# Side-chain replacements in a nanobody designed against ribosome-binding factor A

The target was ribosome-binding factor A from an Actinomycetota bacterium.

Target sequence: MSVPRQRQRRANEAIREVVGGALLTELSDPRLQMVTVTAVEASPDLGRAKVYWTVLDPGKAEAAASGLEAARGVLQGKVGRALRSRNTPHLVFVRDVLQDRARRLTALIDEVAPADEPPAGGDA

Starting nanobody, numbered sequentially along the chain: EVQLVESGGGQVETGGSLRLSCQASGSIHKIFMFAWFRQRPGKEREFVATINLKIPFATYGSSVKGRFTISRDNAKSTVYLQMNSLKPEDTAVYYCYAQMLFPNSWGQGTQVTVSS

Co-folded model of the target and the binder:
Amino acid sequence: MSVPRQRQRRANEAIREVVGGALLTELSDPRLQMVTVTAVEASPDLGRAKVYWTVLDPGKAEAAASGLEAARGVLQGKVGRALRSRNTPHLVFVRDVLQDRARRLTALIDEVAPADEPPAGGDA
Amino acid sequence: EVQLVESGGGQVETGGSLRLSCQASGSIHKIFMFAWFRQRPGKEREFVATINLKIPFATYGSSVKGRFTISRDNAKSTVYLQMNSLKPEDTAVYYCYAQMLFPNSWGQGTQVTVSS
């Protein structure tokens, strides 16, 4: 296992915990109260991190996107403190492909992580 | 790992009331919020209500606001959905959901049937 991959994995977990936790417990913006983080993908140099998100009520997705953009600075500050990095990763919020992921989550029986998810087969 | 068990479903006449319960077990300290969803016949699963365990926040889907109330016990291991003024369109399988950082957890569902 290479050191860069291990560093990225640790960063992904830290960013997920900080951003996901803040969205669930610390930020009071009504637009964000139903937002959850589904995955984080930090770049190899940790200069950027994609934060994948979804909403519990799909009808609130546009408001949630606006709320995330408004909260970017606060969230990046929390991430920077948690990583104790000289440079804070720039967060890029990417809406999870909600219909495909929602179908997977409601159809999954034993899956506890999204890794190795096979291509959706036979779904119309 | 968190397991959720719903109870309190059943049959009720239009205008009646039911109280659903969801008992959480396992790593319950990792739960940040609970939610209820439902799946009506022939429809996709839809949001009903959510309650945050860390801040004073609860909200409802538009079709149930004013009729349903989500609440929890002091130990934060059981969440309730009080359903009043029930209508036939509330007939559905109701699912409890626990939001954690990862992974999230779903209950098996409990049937609610509202007869005319």
């Amino acid at each position: 296992m290479s050191v860069p991959r291990q560093r990225q994995r640790r960063a992904n977990e830290a960013i997920r915990e900080v951003v996901g936790g803040a969205l669930l417990t610390e930020l009071s913006d009504p637009r964000l109260q139903m937002v959850t983080v589904t995955a984080v993908e930090a770049s190899p140099d940790l200069g950027r991190a994609k934060v994948y998100w979804t909403v519990l009520d799909p009808g609130k997705a546009e408001a949630a996107a606006s709320g995330l953009e408004a909260a970017r600075g606060v969230l990046q500050g929390k991430v920077g403190r948690a990583l104790r990095s000289r440079n804070t990763p720039h967060l890029v919020f990417v809406r999870d492909v909600l219909q495909d992921r929602a179908r997977r989550l409601t159809a999954l029986i034993d899956e506890v992580a999204p890794a190795d998810e096979p291509p959706a087969g036979g779904d119309a | 790992e968190v397991q959720l068990v719903e109870s309190g479903g059943g049959q009720v006449e239009t205008g009646g009331s039911l109280r659903l319960s969801c008992q959480a077990s396992g790593s319950i300290h990792k739960i940040f919020m609970f939610a209820w969803f439902r799946q009506r016949p022939g429809k996709e699963r839809e949001f009903v209500a959510t309650i945050n365990l860390k801040i004073p926040f609860a909200t409802y889907g538009s079709s149930v606001k004013g009729r349903f109330t989500i609440s929890r016990d002091n130990a934060k291991s059981t969440v309730y959905l009080q359903m009043n003024s029930l209508k036939p369109e509330d007939t559905a399988v109701y699912y409890c959901y626990a939001q954690m950082l990862f992974p999230n957890s779903w209950g098996q569902g409990t049937q609610v049937t509202v007869s005319s």

All structures and changes in binding described here were predicted by computation, not measured.

Trial 1. Replacing F with M at position 32 in CDR1 and F with N at position 57 in CDR2 gave a predicted loss against the starting design, the initial baseline. The binder's F32 had packed against target L24 and T25, and its F57 against target Q33. The variant could not be placed confidently on the target. Removing two rings may have cost too much packing surface, but neither replacement could be blamed individually.

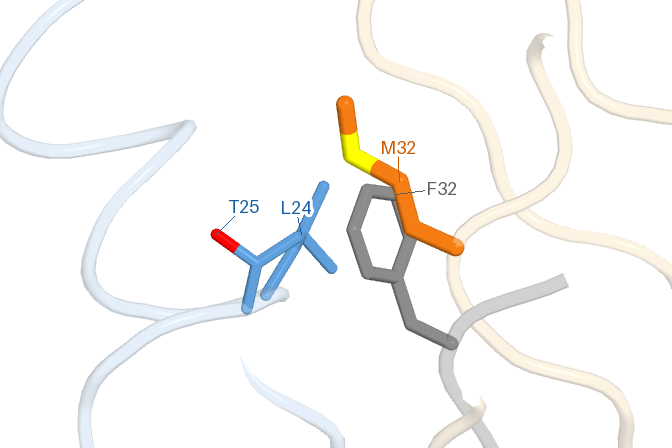
F to M at position 32, with the old side chain in gray, the new one in orange, and target L24 and T25 in blue. Throughout, dashed lines are the polar contacts of just the one model drawn; some don't hold up in repeat predictions, and the text doesn't count them.

Trial 2. F to M at position 57 left predicted binding about the same, and the baseline was kept. Phenylalanine had rested on target Q33, whereas methionine, in a shifted pose, reached both P30 and Q33. A flexible nonpolar chain could apparently stand in for the ring here, although the added contact brought no advantage.

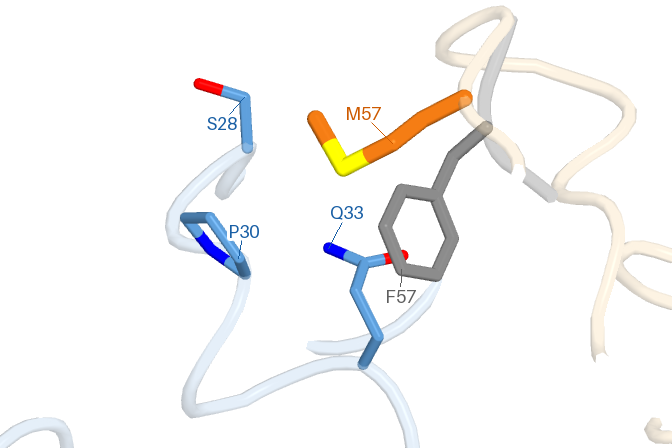
F to M at position 57, beside target S28, P30 and Q33.

Trial 3. The pairing of N to G at position 52 in CDR2 with F to I at position 102 in CDR3 ranked worse. Binder N52 had formed a hydrogen bond to the backbone of target L24, while binder F102 had lain against target R16 and P114. No reliable pose emerged. Glycine has no side chain to donate a hydrogen bond, and isoleucine lacks a flat face to lay against arginine, so either change could have contributed.

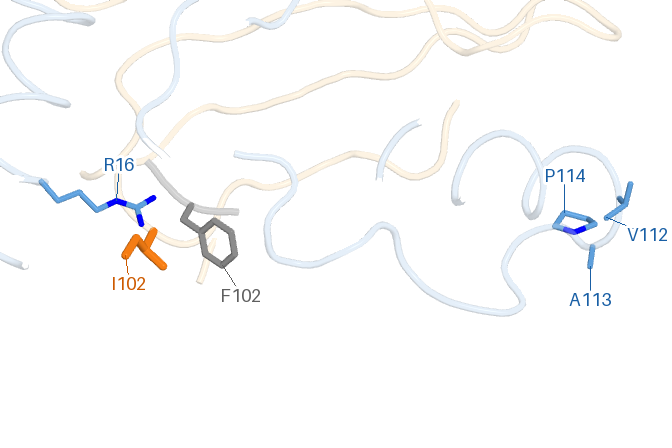
F to I at position 102, near target R16, V112, A113 and P114.

Trial 4. T to I at position 59, in CDR2, was predicted to impair binding. The threonine had packed against target M34, a seemingly suitable neighbor for a hydrophobic residue, yet the variant's placement was uncertain. Isoleucine keeps the branching of threonine but exchanges its hydroxyl for an ethyl group, suggesting that added bulk or lost polarity was unfavorable.

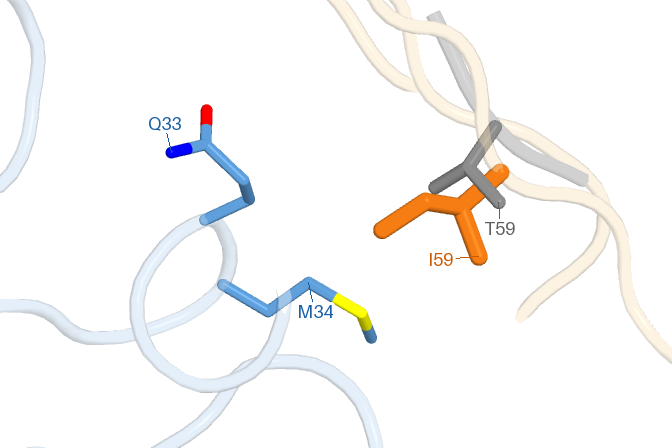
T to I at position 59, with target Q33 and M34.

Trial 5. T to L at position 59 also ranked worse than the baseline. No dependable structure showed whether the contact with target M34 survived. Since leucine branches farther from the backbone than isoleucine, the difficulty probably lay in what the two share: both are larger than threonine, and neither side chain can form a hydrogen bond.

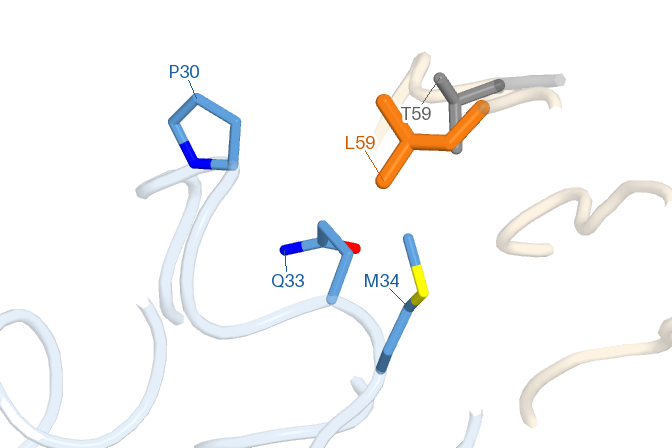
T to L at position 59, with target P30, Q33 and M34.

Trial 6. A to V at position 35 in CDR1, together with L to G at position 101 in CDR3, was expected to reduce affinity. Binder A35 had only grazed target L56, whereas binder L101 had packed on target E17 and G20 and hydrogen-bonded through its backbone to R16. The new complex was poorly defined. Glycine may have removed packing against the target helix and loosened the loop, though crowding by valine was also possible.

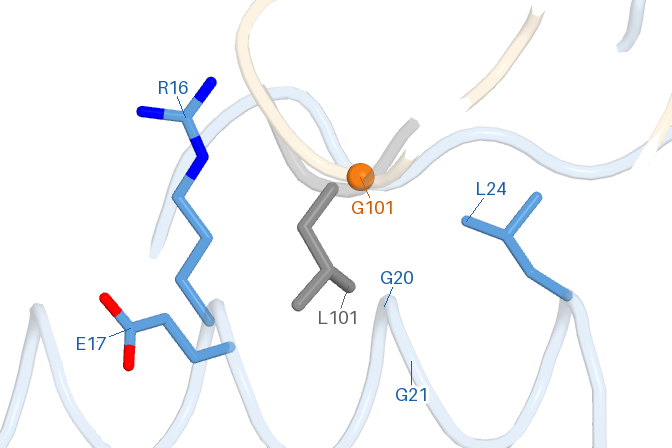
L to G at position 101, facing target R16, E17, G20, G21 and L24.

Trial 7. Combining F to I at position 32 with L to E at position 101 produced a predicted loss. The original residues had covered neighboring parts of a target helix, the phenylalanine at L24 and T25 and the leucine at E17 and G20. Repulsion between the new glutamate and target E17 was a plausible cause, but there was no trustworthy pose to confirm it, and the isoleucine's share was unknown.

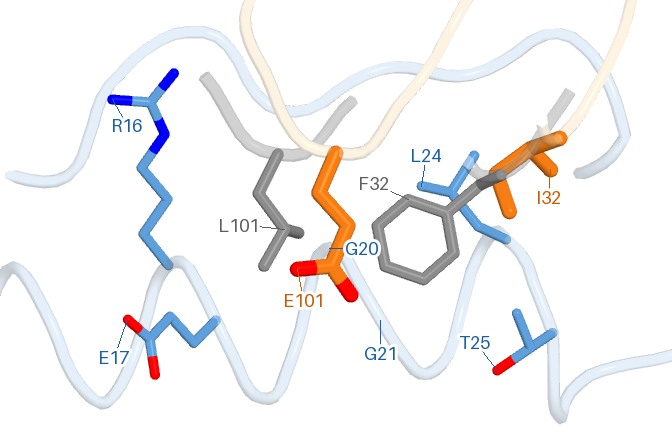
L to E at position 101 and F to I at position 32, along target E17, G20, L24 and T25.

Trial 8. With F to L at position 32 and Y to L at position 97 in CDR3, the design ranked worse. In the baseline, binder F32 met target L24 and T25, and binder Y97 made only marginal contact with target L56. Both rings gave way to smaller aliphatic groups, and no convincing arrangement was found. The old contacts did not reveal which replacement mattered.

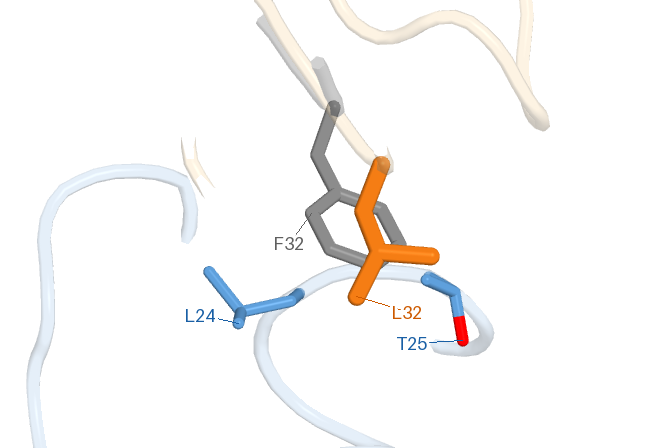
F to L at position 32, beside target L24 and T25.

Trial 9. M to I at position 33 in CDR1 and F to Y at position 102 were together predicted to impair binding. The methionine had brushed target L24, Q33 and L56, and the phenylalanine had packed against target R16 and P114. Although both changes were chemically modest, the binding mode became uncertain. Branching close to the backbone or an extra hydroxyl on the ring may have been difficult to accommodate.

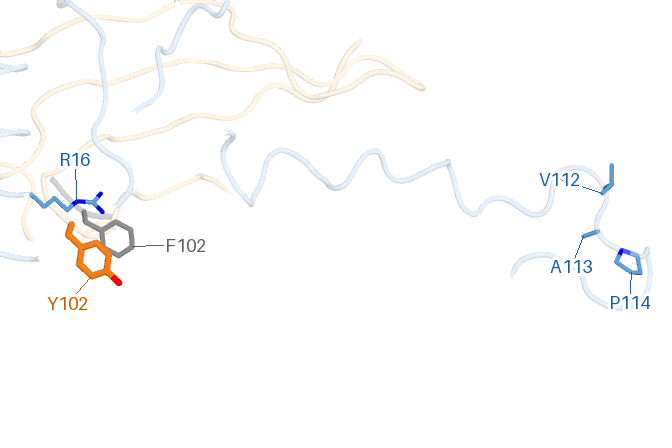
F to Y at position 102, near target R16, V112, A113 and P114.

Trial 10. The single replacement of F to Y at position 57 brought a predicted loss. It added only a hydroxyl to the ring that had rested on target Q33, yet the variant could not be positioned reliably. Given the tolerance of methionine, this site appeared to prefer a nonpolar side chain, perhaps because a hydroxyl would lack room or a bonding partner.

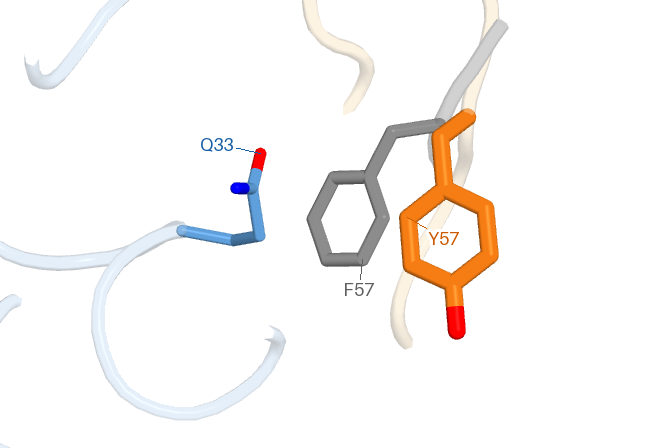
F to Y at position 57 near target Q33, with the variant laid onto the earlier design's pose.

Trial 11. F to D at position 32, accompanied by F to H at position 57, ranked worse, leaving the starting design as the baseline. The binder's contacts with target L24, T25 and Q33 could not be followed into a credible new pose. Aspartate is costly to strip of water beside a leucine, and histidine is more polar than phenylalanine, so both may have weakened the packing.

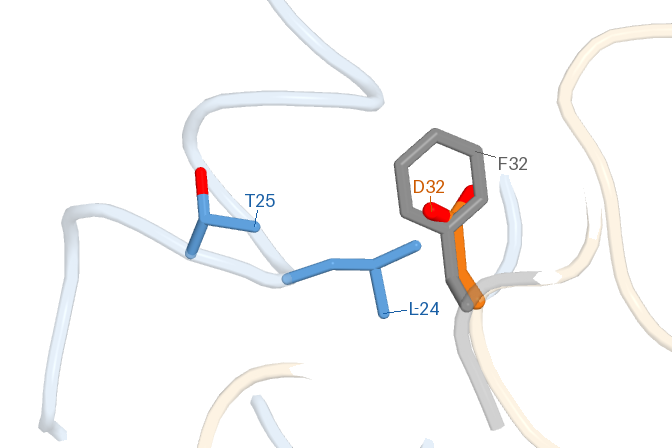
F to D at position 32, beside target L24 and T25.

Trial 12. Q to E at position 99, in CDR3, gave a predicted gain and was carried into a new baseline. Glutamate packed against target L24 and T36 as glutamine had, offering nearly the same shape with a negative charge. The pose shifted, however, bringing binder I55 onto target T25, while binder L101 gained contact with target L24 and lost it with E17. The benefit may have come from this reseating, since the glutamate's own contacts did not explain it.

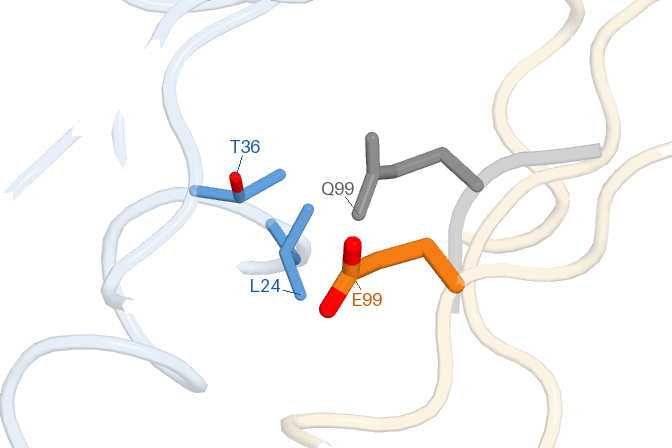
Q to E at position 99, with target L24 and T36.

Trial 13. I to L at position 55 in CDR2, combined with P to G at position 103 in CDR3, ranked far better, and both entered the baseline. Isoleucine had touched target T25, and leucine extended this to E26. Proline had made no consistent contact, whereas glycine just reached target R16. In the altered pose, binder R45 hydrogen-bonded to the backbone of target L105 and binder T59 to target Q33. Binder L101 returned to target E17, and both it and binder E99 left target L24. Leucine's different branching and a more flexible CDR3 may each have helped, but their effects were not separated.

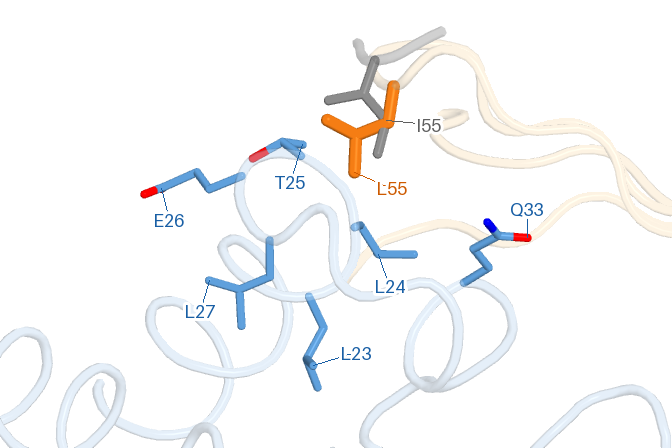
I to L at position 55, near target L24, T25, E26 and L27.

Trial 14. F to D at position 32 with N to I at position 52 caused a large predicted loss against the new baseline. The phenylalanine had covered target L24 and T25, and the asparagine had bonded to the backbone of that same leucine. No pose could be assigned with confidence. The pair probably mismatched both sites, placing a charge at a packing surface and a hydrocarbon where a hydrogen bond had been.

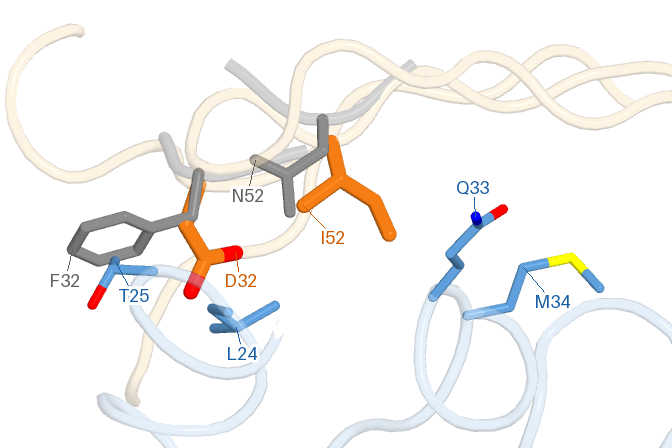
F to D at position 32 and N to I at position 52, laid onto the earlier design's pose near target L24, T25, Q33 and M34.

Trial 15. L to F at position 55 and F to S at position 102 were expected to reduce affinity greatly. The new ring reached target L27 and S28 as well as T25 and E26, but serine kept none of the packing that binder F102 had made with target R16 and E17. The pose moved, the hydrogen bonds from binder R45 and T59 disappeared, and binder T50 parted from target L56. Wider contact at one position thus did not ensure a better interface overall.

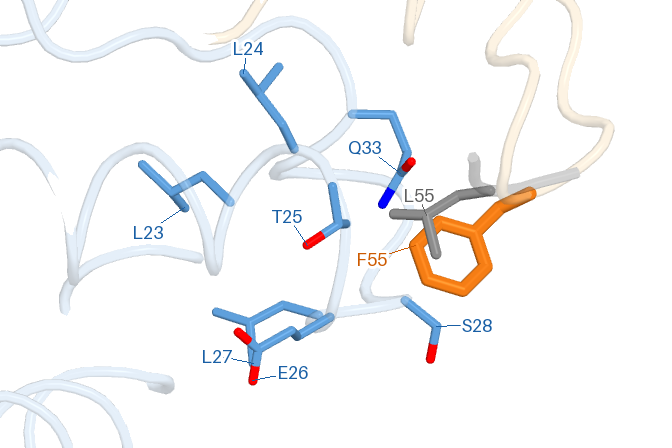
L to F at position 55, with target T25, E26, L27 and S28.

Trial 16. The design carrying F to S at position 32 and L to F at position 101 ranked far worse. The former residues had packed against target L24 and T25 and against target E17 and G20, respectively, and the variant had no well-defined placement. Serine may have been too small and polar for its patch, or phenylalanine too bulky for the close approach to the helix at target G20.

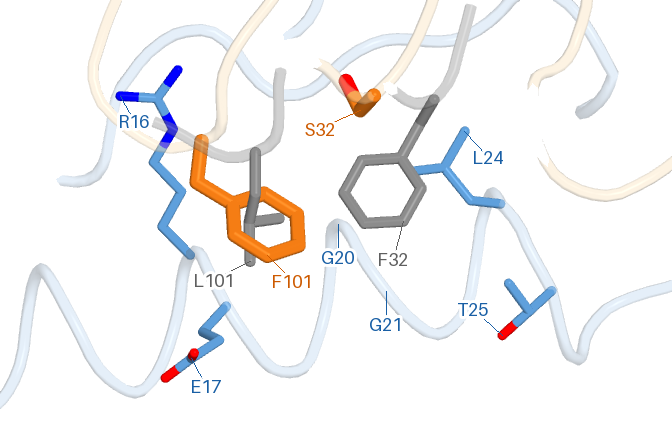
L to F at position 101 and F to S at position 32, along target E17, G20, L24 and T25.

Trial 17. On its own, F to D at position 102 was predicted to impair binding. The ring had lain against target R16 and E17, whereas aspartate only skimmed R16. Hydrogen bonds from binder Q39 to target T106 and from binder R45 to the backbone of target L105 were also lost. A nearby arginine was evidently not enough to favor an acid, perhaps because aspartate offered little packing surface and faced a like charge on target E17.

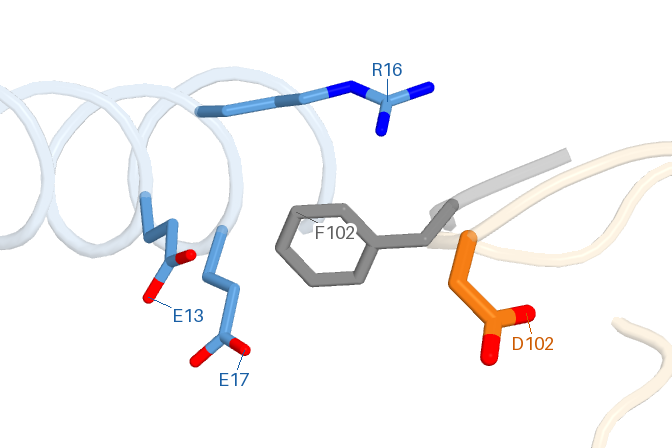
F to D at position 102, with target E13, R16 and E17.

Trial 18. K to T at position 54 and L to Y at position 55, both in CDR2, led to a large predicted loss, so the baseline from trial 13 stood. Both original side chains had rested on target T25, with the leucine also meeting E26. The variant yielded no reliable complex. Threonine may have lacked the reach of lysine, and tyrosine may have been too large for the leucine's place.

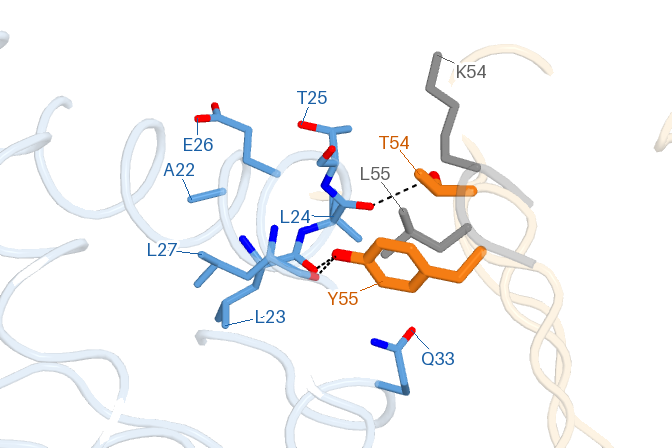
L to Y at position 55 and K to T at position 54, near target L24, T25, E26 and L27.

Trial 19. F to L at position 32 together with M to R at position 33 was predicted to improve binding, and both were retained. Leucine preserved the packing on target L24 and T25. Arginine kept the methionine's contact with target L56, added L24, and formed hydrogen bonds to T36 and the backbone of Q33 and V35. Binder F57 gained target P30, although the R45 and T59 hydrogen bonds acquired in trial 13 were lost, as was the contact of binder T50 with target M34. Arginine's long stem and multiple donors offered a plausible explanation for the gain, but it was never tested alone.

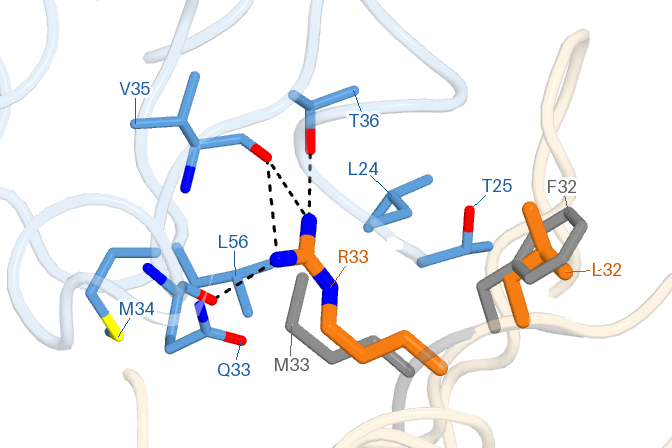
M to R at position 33 and F to L at position 32, with target L24, T25, Q33, V35, T36 and L56.

The best design overall was that of trial 19, which ranked far better than the start and had a confidently predicted interface. It carried F to L at position 32, M to R at position 33, I to L at position 55, Q to E at position 99 and P to G at position 103.

Final sequence: EVQLVESGGGQVETGGSLRLSCQASGSIHKILRFAWFRQRPGKEREFVATINLKLPFATYGSSVKGRFTISRDNAKSTVYLQMNSLKPEDTAVYYCYAEMLFGNSWGQGTQVTVSS

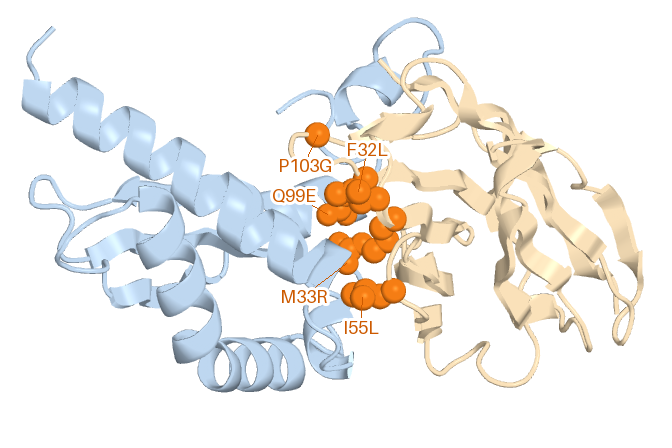
The whole final complex, with the target in pale blue, the binder in pale orange, and side chains that differ from the start as orange spheres.

Along the target's helical surface from R16 to E26, the predictions favored largely nonpolar packing. Binder F102 lay on target R16 and E17, binder L101 on E17 and G20, binder L32 on L24 and T25, and binder L55 on T25 and E26, with the chain of binder K54 alongside. Position 32 made its contacts with either leucine or phenylalanine. Glycine was favored at position 103, at least in company with leucine at position 55.

Around target Q33 to T36, the predictions favored hydrogen-bonding side chains bordered by hydrophobic ones. Binder R33 engaged the target backbone and shared T36 with binder E99, while binder N52 linked target Q33 and the backbone of L24. Position 57 suited phenylalanine or methionine, and position 59 the small, polar threonine. Unvaried framework residues completed the modelled interface: binder F37 and F47 packed on target L56, binder W106 on target R103, and binder E44 and R45 held target R104 through a salt bridge and a backbone hydrogen bond. Binder Y97 also bonded to target R103.

On the evidence of single replacements, the predictions argued against isoleucine or leucine at position 59, tyrosine at position 57 and aspartate at position 102. Less certainly, because the changes came in pairs, they disfavored small polar or acidic residues at position 32, loss of the asparagine at position 52, aromatic rings at position 55, and glycine, glutamate or phenylalanine at position 101.